The target is the regulatory protein AtoC, and the sequence used here may be just one domain of it. The binding site spans a helix, neighbouring strands and the loops near the end of the chain. The binder is a 63-residue miniprotein with one strand and two helices.

Target sequence: MKILISGETGTGKELVARALHKNSGRSGEMVSVNCAAMPENLLESELFGHEKGAFTSAEARRIGKFERAHKGTLFLDEIGEMPLSMQPKLLRAIEDNQIERIGGEKPILVDVRIVVATNRDLAEAVRDGTFREDLYYRLNVVPISLPLLSERQGGY

Starting binder: QSSFNLFILNPDDEDDKEELRYMREKLQEAYREAEENGEEFTDEDMYETADAAIKEFKARKAQ

Predicted structure:
Amino acid sequence: MKILISGETGTGKELVARALHKNSGRSGEMVSVNCAAMPENLLESELFGHEKGAFTSAEARRIGKFERAHKGTLFLDEIGEMPLSMQPKLLRAIEDNQIERIGGEKPILVDVRIVVATNRDLAEAVRDGTFREDLYYRLNVVPISLPLLSERQGGY
Amino acid sequence: QSSFNLFILNPDDEDDKEELRYMREKLQEAYREAEENGEEFTDEDMYETADAAIKEFKARKAQ
Repeated sequence: MKILISGETGTGKELVARALHKNSGRSGEMVSVNCAAMPENLLESELFGHEKGAFTSAEARRIGKFERAHKGTLFLDEIGEMPLSMQPKLLRAIEDNQIERIGGEKPILVDVRIVVATNRDLAEAVRDGTFREDLYYRLNVVPISLPLLSERQGGY
Repeated sequence: QSSFNLFILNPDDEDDKEELRYMREKLQEAYREAEENGEEFTDEDMYETADAAIKEFKARKAQ
């Protein structure tokens, strides 16, 4: 069960995600990741974790945010910035309810409600080839859009 | 115009879709009321509206 939120980072959209989590009845935590906040290789490890030795600086196993959100909610902010190469991994997690750590072979079952947010036009991103159409189809079931009130357009 | 958009990521349950549509309706309604009154629709207003809408929807389904 997944929800996409579109809009500016760190304000009302995260609070809407928190309201959805609070009322979900889920026993796990809400875990947040901003897809634009770090380089691709760090983002992949942040989300999916890694085994010891999965890459040069992987000195110990890391438990990713998907696993930490088990039985809870994973909020993915700025999903339009997710690198194209990682989008298949996200889609697989949605479809199969399981992930694999970087450098691991064993599937890990996860029960995660996924809420996503973006201020980008994802349909345009699909046409540009920077967002997968199959992932977009899974994300765009009930679009919700709210205007922001600001004399300075988005707070500037 | 705000760039804030909320999407549902592959809801498997028709009740979940209805819940989110109801929440969307209540958020849009609250926004319009604030605009008519010349008031800002704050992050607190957004959270409170979403929270109340979801609770109301779930209470109706629990009967």

None of these binders has been made or tested, and all structures and binding effects are predictions. Each step applies substitutions to the reference, meaning the best design so far.

## Step 1: M46 and Y47

On the binder's second helix, M46 rests against target G12, V16 and L146, while Y47 touches target L15 and A19 and hydrogen-bonds to K22. Do M46->F and Y47->L reduce affinity?

Yes, predicted affinity decreases, so the starting design remains the reference. F46 adds contact with target L15 and L149, but L47 keeps only L15. Leucine may cover this helix less well than an aromatic ring, though the paired changes leave the cause open.

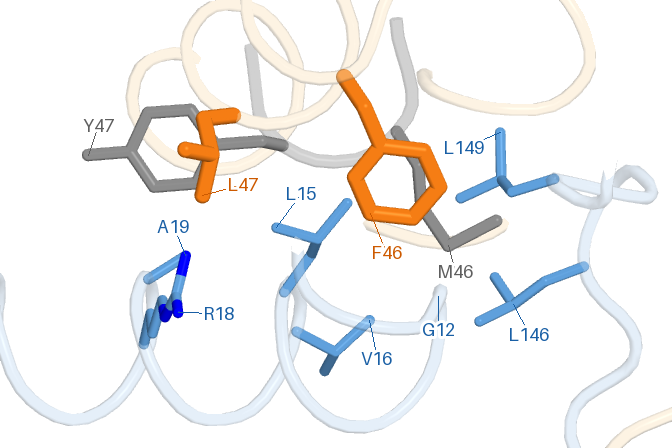
M46->F and Y47->L near target G12, L15, V16 and A19, with old side chains gray, new ones orange and target residues blue. Only one of the repeated predictions is pictured each time, with dashes for its possible hydrogen bonds; the description keeps to bonds found in a majority of the models.

## Step 2: E39 and Y47

Binder loop residue E39 grazes target L149, and Y47 meets target L15, A19 and K22. Were the binder to carry E39->L and Y47->F, how would it fare?

Likely on par with the reference, which stays. L39 makes no lasting contact. F47 loses the hydrogen bond to target K22 but still covers L15 and A19, suggesting that the ring matters more than its hydroxyl.

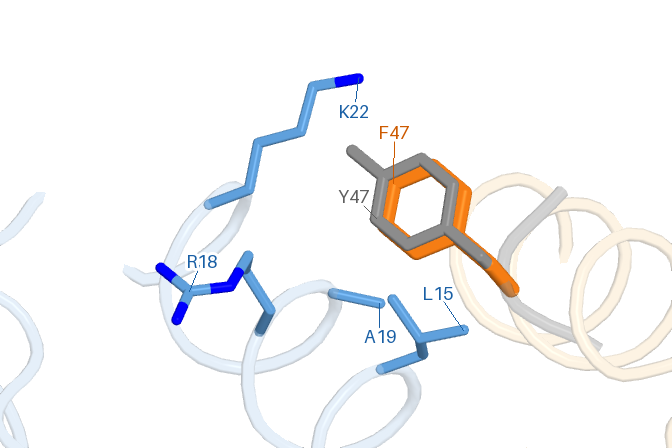
Y47->F beside target L15, R18, A19 and K22.

## Step 3: S2 and Y31

Near the binder's N-terminus, S2 brushes target residues 146 to 148, and Y31 in the first helix leans on target P147. If we make S2->P and Y31->V, do we lose affinity?

No, modelled affinity is about the same, and neither substitution is kept. P2 forms a backbone hydrogen bond with target L148, while V31 loses touch with the target. The effects may cancel, or both may be small.

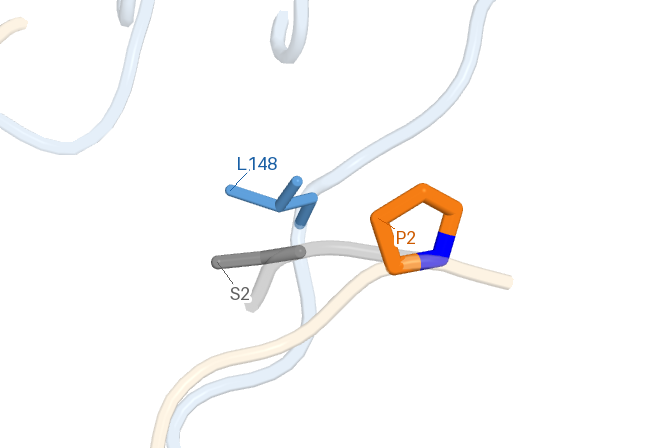
S2->P beside target L148, with the old binder laid onto the new pose.

## Step 4: L9 and D16

Just past the binder's strand, L9 contacts target I94, I114, V116, R138 and L139. D16, in the first helix, has no regular partner. With L9->A and D16->E, does the binder retain, exceed or fall short of the reference's binding?

It is predicted to exceed it, and this variant becomes the reference. A9 keeps target I94 and I114 and gains a backbone hydrogen bond with I114, while E16 forms a salt bridge with target R113. A small side chain may let the backbone settle more comfortably, but the new charge pair could also explain the gain.

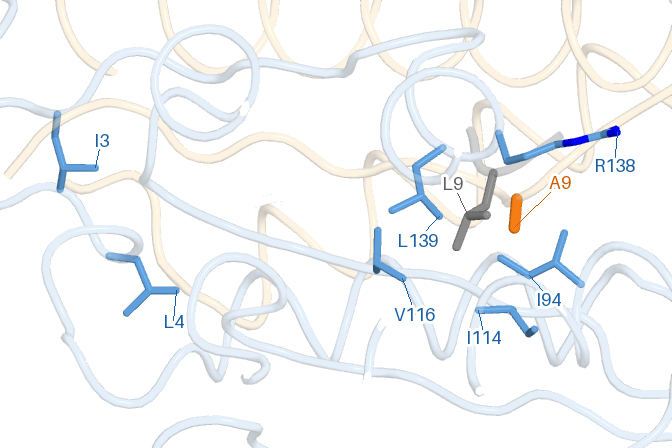
L9->A among target I94, I114, V116, R138 and L139.

## Step 5: F4 and E19

F4, in the binder's strand, lies against target K13 and L146, and E19 in the first helix only skims target L20. What do F4->M and E19->W do to target engagement?

They probably weaken it greatly, and both are dropped. M4 touches the same residues and makes a backbone hydrogen bond with L146, and W19 rests on target L20. Elsewhere, binder M46 loses target V16 and binder I54 loses target A19. Flexible methionine may fill the space less well than a flat ring, though the bulky tryptophan could share the blame.

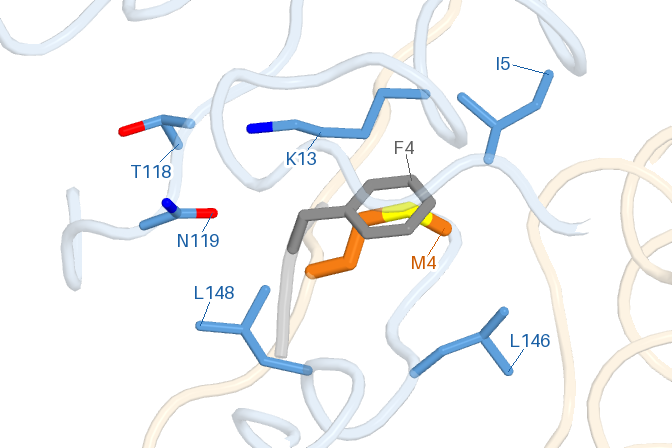
F4->M near target K13, T118, L146 and L148.

## Step 6: N5 and A9

Binder strand residue N5 hydrogen-bonds to target S145 and, backbone to backbone, to T118. Binder A9 sits against target I94 and I114. Do N5->Q and A9->Y reduce affinity?

Yes, computed affinity decreases, and the reference stands. Both new residues make only glancing contact, and the hydrogen bonds at both positions disappear. The larger side chains may keep the binder's backbone from lying close to the target's strands.

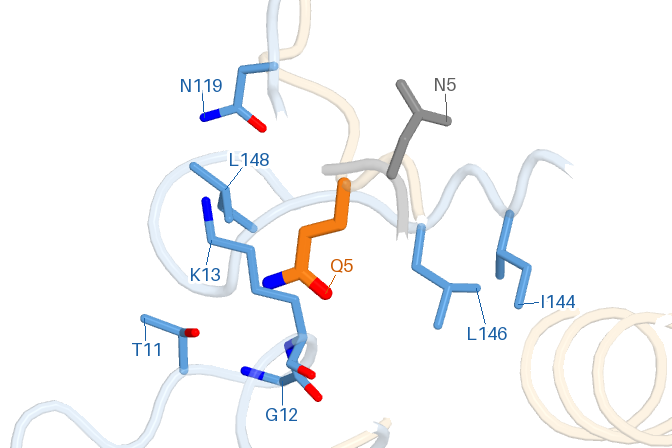
N5->Q with target K13, N119, I144 and L146 nearby.

## Step 7: S3 and N5

In the binder's strand, S3 lightly touches target T118, N119, L146 and L148, and N5 bonds to target T118 and S145. Were the binder to carry S3->T and N5->T, how would it fare?

Likely better than the reference, which it replaces. T3 contacts target L146 and P147, and T5 keeps both hydrogen bonds while adding target P143. Binder S2 and F4 gain backbone bonds to target L148 and L146, respectively. Threonine's branched side chain favors an extended backbone, so the pair may steady the strand pairing.

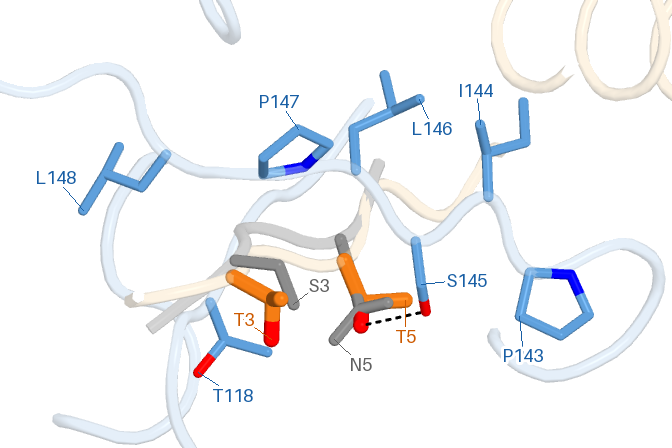
S3->T and N5->T along target T118 and P143 through L148.

## Step 8: D43 and D45

In the binder's second helix, D43 hydrogen-bonds to the backbone of target G12 and touches L15 and L149, while D45 has no stable partner. If we make D43->G and D45->E, do we lose affinity?

No, we are predicted to gain it, and both substitutions enter the reference. G43 hardly meets the target and E45 stays clear of it, but binder F41 and M46 now reach target P147, and binder E40 reaches target L149. Removing the side chain at 43 may let this region nestle closer, while glutamate at 45 may suit the helix better than aspartate.

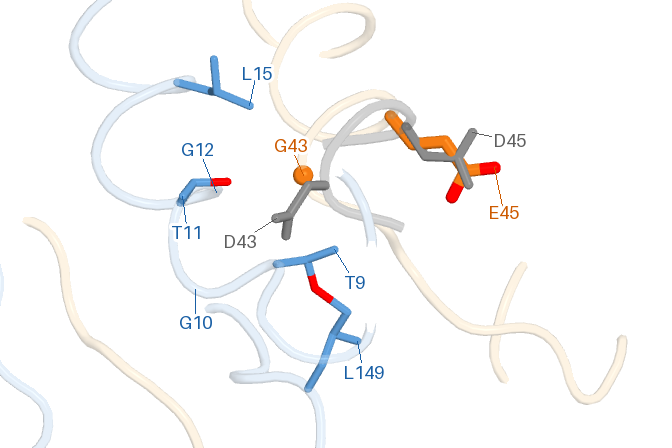
D43->G and D45->E, shown with target T11, G12, L15 and L149.

## Step 9: S2 and M46

Binder S2 touches target L148 and shares a backbone hydrogen bond with it, and binder M46 covers target G12, V16, L146 and P147. With S2->P and M46->F, does binding match, exceed or fall short of the reference's?

It is expected to match it, so the reference is unchanged. Both positions keep their contacts and F46 adds target L149, though binder E40 and F41 lose theirs. Phenylalanine seems tolerated at 46, which points tentatively to Y47->L as the problem in step 1.

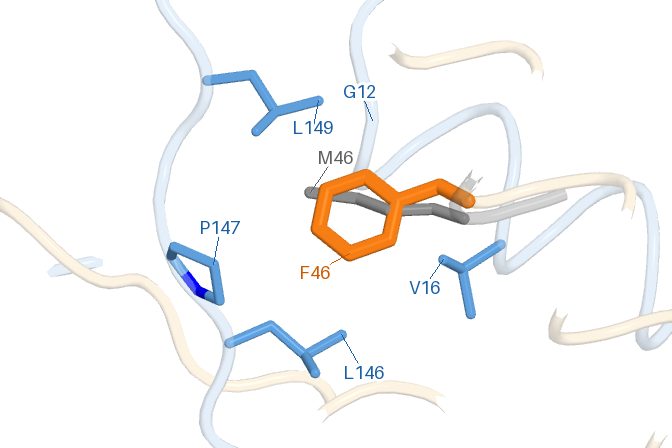
M46->F against target G12, V16, L146, P147 and L149.

## Step 10: F4 and L27

Binder F4 now contacts target K13, L146, P147 and L148, and L27 in the first helix also touches target L146. How do F4->I and L27->V affect engagement?

Predicted engagement is much weaker, and neither is retained. I4 keeps target K13 and L146 and adds T118, but loses P147 and L148. V27 still meets L146. Both side chains are smaller, so the packing around that target leucine may loosen.

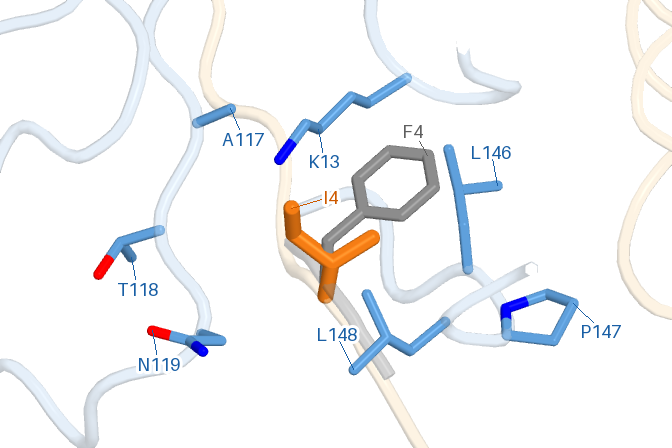
F4->I near target K13, T118, L146, P147 and L148.

## Step 11: T3 and L6

In the binder's strand, T3 touches target L146, while L6 lies against target V16 and V115 and pairs its backbone with I144. Do T3->H and L6->M reduce affinity?

No, modelled affinity holds steady, and the reference stays. H3 contacts target L146 and P147. M6 keeps V16 and the backbone bond, trading V115 for K13 and A17. Methionine is hydrophobic and close to leucine in size, which probably makes it an adequate stand-in.

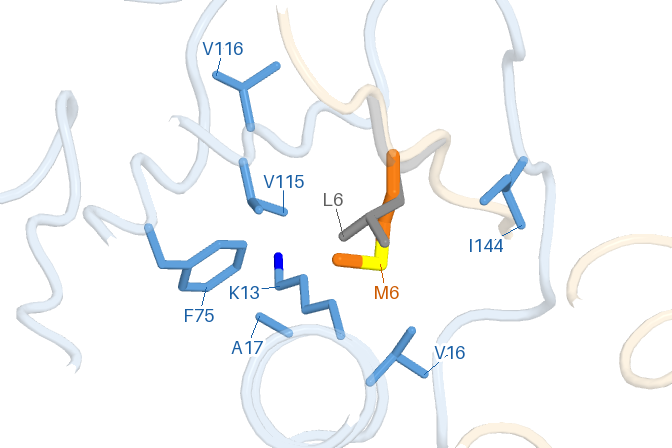
L6->M among target K13, V16, A17, V115 and I144.

## Step 12: F4 and E44

Binder F4 sits against target K13 and residues 146 to 148, and E44 in the second helix touches target I5. Were the binder to carry F4->Y and E44->V, how would it fare?

Likely far worse than the reference, so both are discarded. The variant cannot be placed reliably on the target, and its contacts therefore offer no explanation. Tyrosine's hydroxyl might be hard to bury, or valine might unsettle the helix, but these are guesses.

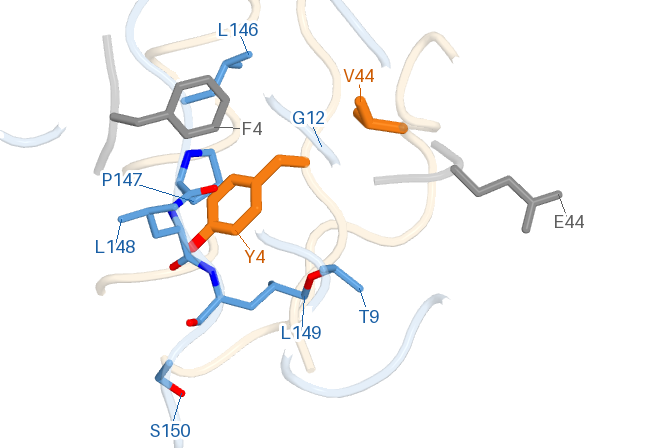
F4->Y and E44->V, laid onto the earlier design's pose near target G12 and L146 through L149.

## Step 13: L6 and Q28

Binder L6 contacts target V16 and V115 and bonds to the backbone of I144. Q28, in the first helix, hydrogen-bonds to the backbone of target S145. If we make L6->R and Q28->N, do we lose affinity?

Yes, predicted affinity falls sharply, and the reference is kept. The binder shifts: R6 pairs with target V141 instead, binder S2 and F4 lose their original backbone bonds, and the shorter N28 only grazes S145. A charged side chain in this hydrophobic spot plausibly pushes the strand out of register.

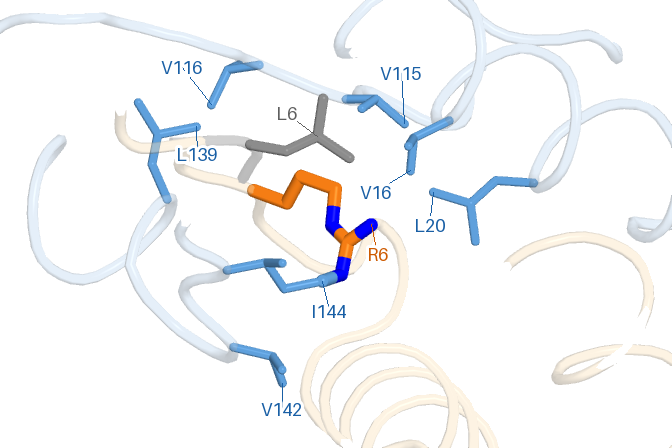
L6->R near target V16, L20, V115 and I144, with the old binder laid onto the new pose.

## Step 14: F4 and L6

Binder F4 covers target K13 and residues 146 to 148, while binder L6 covers target V16 and V115. With F4->N and L6->V, does the variant retain, exceed or fall short of the reference's binding?

It is computed to fall far short and is set aside. Both residues keep their backbone hydrogen bonds, but their packing shrinks to target K13 alone. Strand pairing apparently needs large hydrophobic side chains to support it.

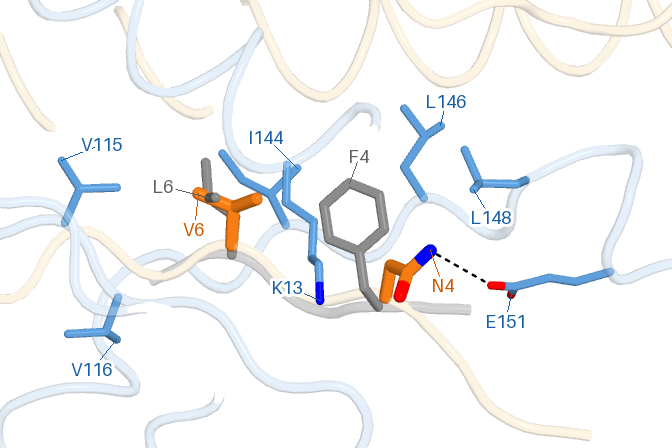
F4->N and L6->V near target K13, V115, I144 and L146.

## Step 15: I8 and G43

I8, in the binder's strand, rests on target L20, and binder G43 just brushes target G12 and L15. What do I8->Y and G43->H do to engagement?

They probably weaken it, and neither carries forward. Y8 moves to target R113 and V115, hydrogen-bonding to the arginine, and H43 meets target T11, L15 and L149. However, binder N10, E40 and M46 each lose an interaction. The added bulk may disturb the surrounding fit, consistent with the gain when position 43 became glycine.

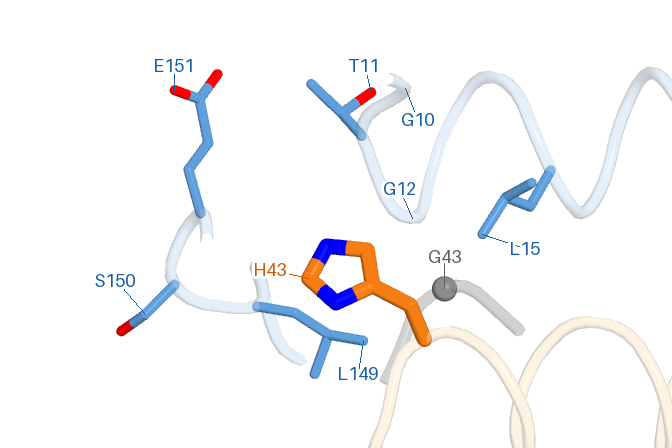
G43->H beside target T11, G12, L15 and L149.

## Step 16: F7 and E40

Binder strand residue F7 pairs its backbone with target V116 and nestles among L122, L139, N140 and P143. Binder loop residue E40 touches target L149. Do F7->W and E40->P reduce affinity?

Yes, affinity is predicted to decrease, so the reference holds. W7 keeps its partners and adds target T118 and a hydrogen bond to N140, while P40 loses L149. The larger ring may crowd its pocket, or proline may constrain the loop unfavorably.

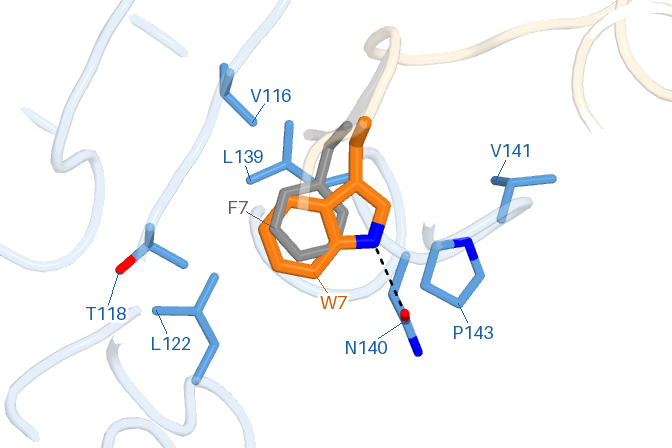
F7->W among target V116, T118, L122, L139, N140 and P143.

## Step 17: F7 and A9

Binder F7 occupies the pocket lined by target V116, L122 and L139, and binder A9 touches target I94 and I114. Were the binder to carry F7->Y and A9->L, how would it fare?

Likely worse than the reference, which remains. Y7 keeps the same partners, and L9 adds target V116 and L139 while keeping its backbone bond to I114. The contacts do not explain the drop, though a buried hydroxyl or crowding at position 9 might.

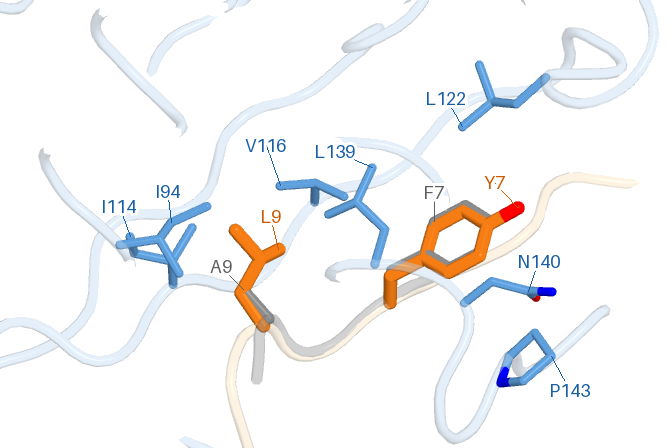
F7->Y and A9->L near target I94, I114, V116, L122 and L139.

## Step 18: P11 and E44

Binder loop residue P11 lies against target V141, and binder E44 touches target I5. If we make P11->T and E44->D, do we lose affinity?

Yes, modelled affinity falls, and both are rejected. T11 only skims V141, and D44 leaves I5 for a faint contact with target L15. Binder N10 trades target I94 and R138 for V112 and I114. Proline's rigidity may help hold this loop in place, though the shorter acid at 44 could also matter.

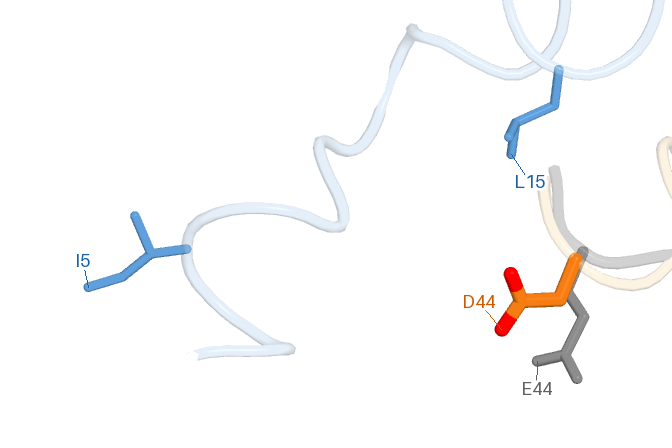
E44->D near target I5 and L15.

## Step 19: E16 and Y47

Binder E16 forms a salt bridge with target R113, and binder Y47 covers target L15, R18 and A19 and hydrogen-bonds to K22. With E16->D and Y47->H, does binding match, exceed or fall short of the reference's?

It is predicted to fall far short, and neither is adopted. D16 keeps the salt bridge, while H47 keeps target L15 and A19 but loses R18 and K22. Since phenylalanine was tolerated without the K22 bond, histidine's smaller, more polar ring is the likelier fault at 47. Aspartate may contribute too, as binder N10 again changes partners.

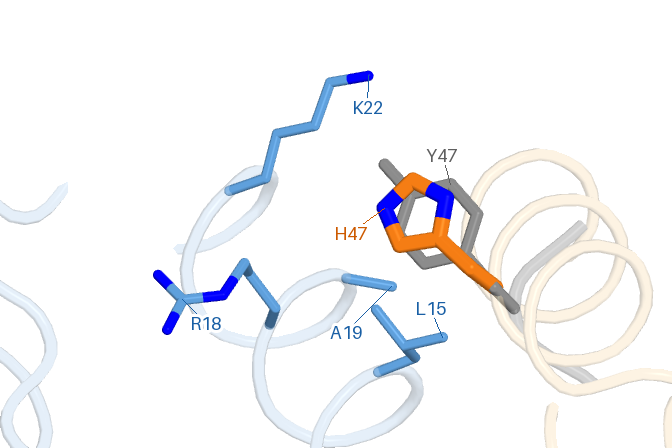
Y47->H beside target L15, R18, A19 and K22.

## The resulting binder

The best design is the reference from step 8, carrying S3->T, N5->T, L9->A, D16->E, D43->G and D45->E. It is predicted to bind far better than the starting design, with a confidently modelled interface.

Final binder: QSTFTLFIANPDDEDEKEELRYMREKLQEAYREAEENGEEFTGEEMYETADAAIKEFKARKAQ

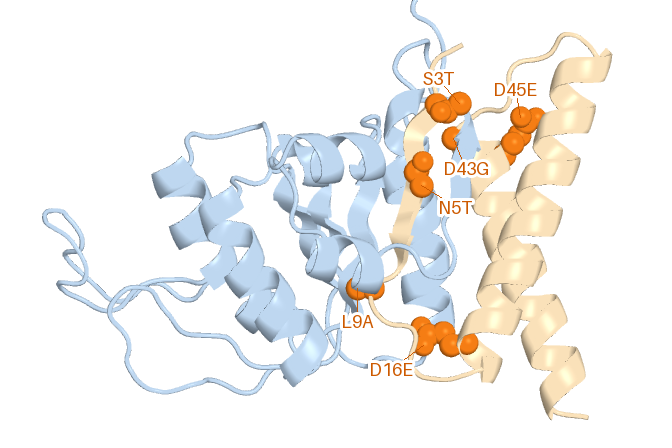
The whole final complex, with the target pale blue, the binder pale orange and side chains that differ from the start as orange spheres.

## What does this target want from a binder?

The predictions favor a binder strand that pairs with the target's backbone at V116, T118, I144 and L146, supported by well-fitted hydrophobic side chains. Because substitutions came in pairs, the preferences at single positions are inferences.

Binder F4 has the strongest case, since every variant replacing it is predicted to bind far worse. Position 6 suits leucine or methionine, and position 7 suits phenylalanine over tyrosine or tryptophan. Threonines at 3 and 5, alanine at 9 and a glutamate at 16 facing target R113 all accompany predicted gains.

On the binder's second helix, the models favor glycine at 43 together with glutamate at 45, methionine or phenylalanine at 46, and tyrosine or phenylalanine at 47 over target L15 and A19. Binder positions 2, 31 and 39 appear more forgiving.

The predictions argue against a charged or small residue at binder position 6, bulk at 9 or 43, leucine or histidine at 47, and loss of the proline at 11. Extra contacts alone are a poor guide, because several variants add them and still fare worse in the models.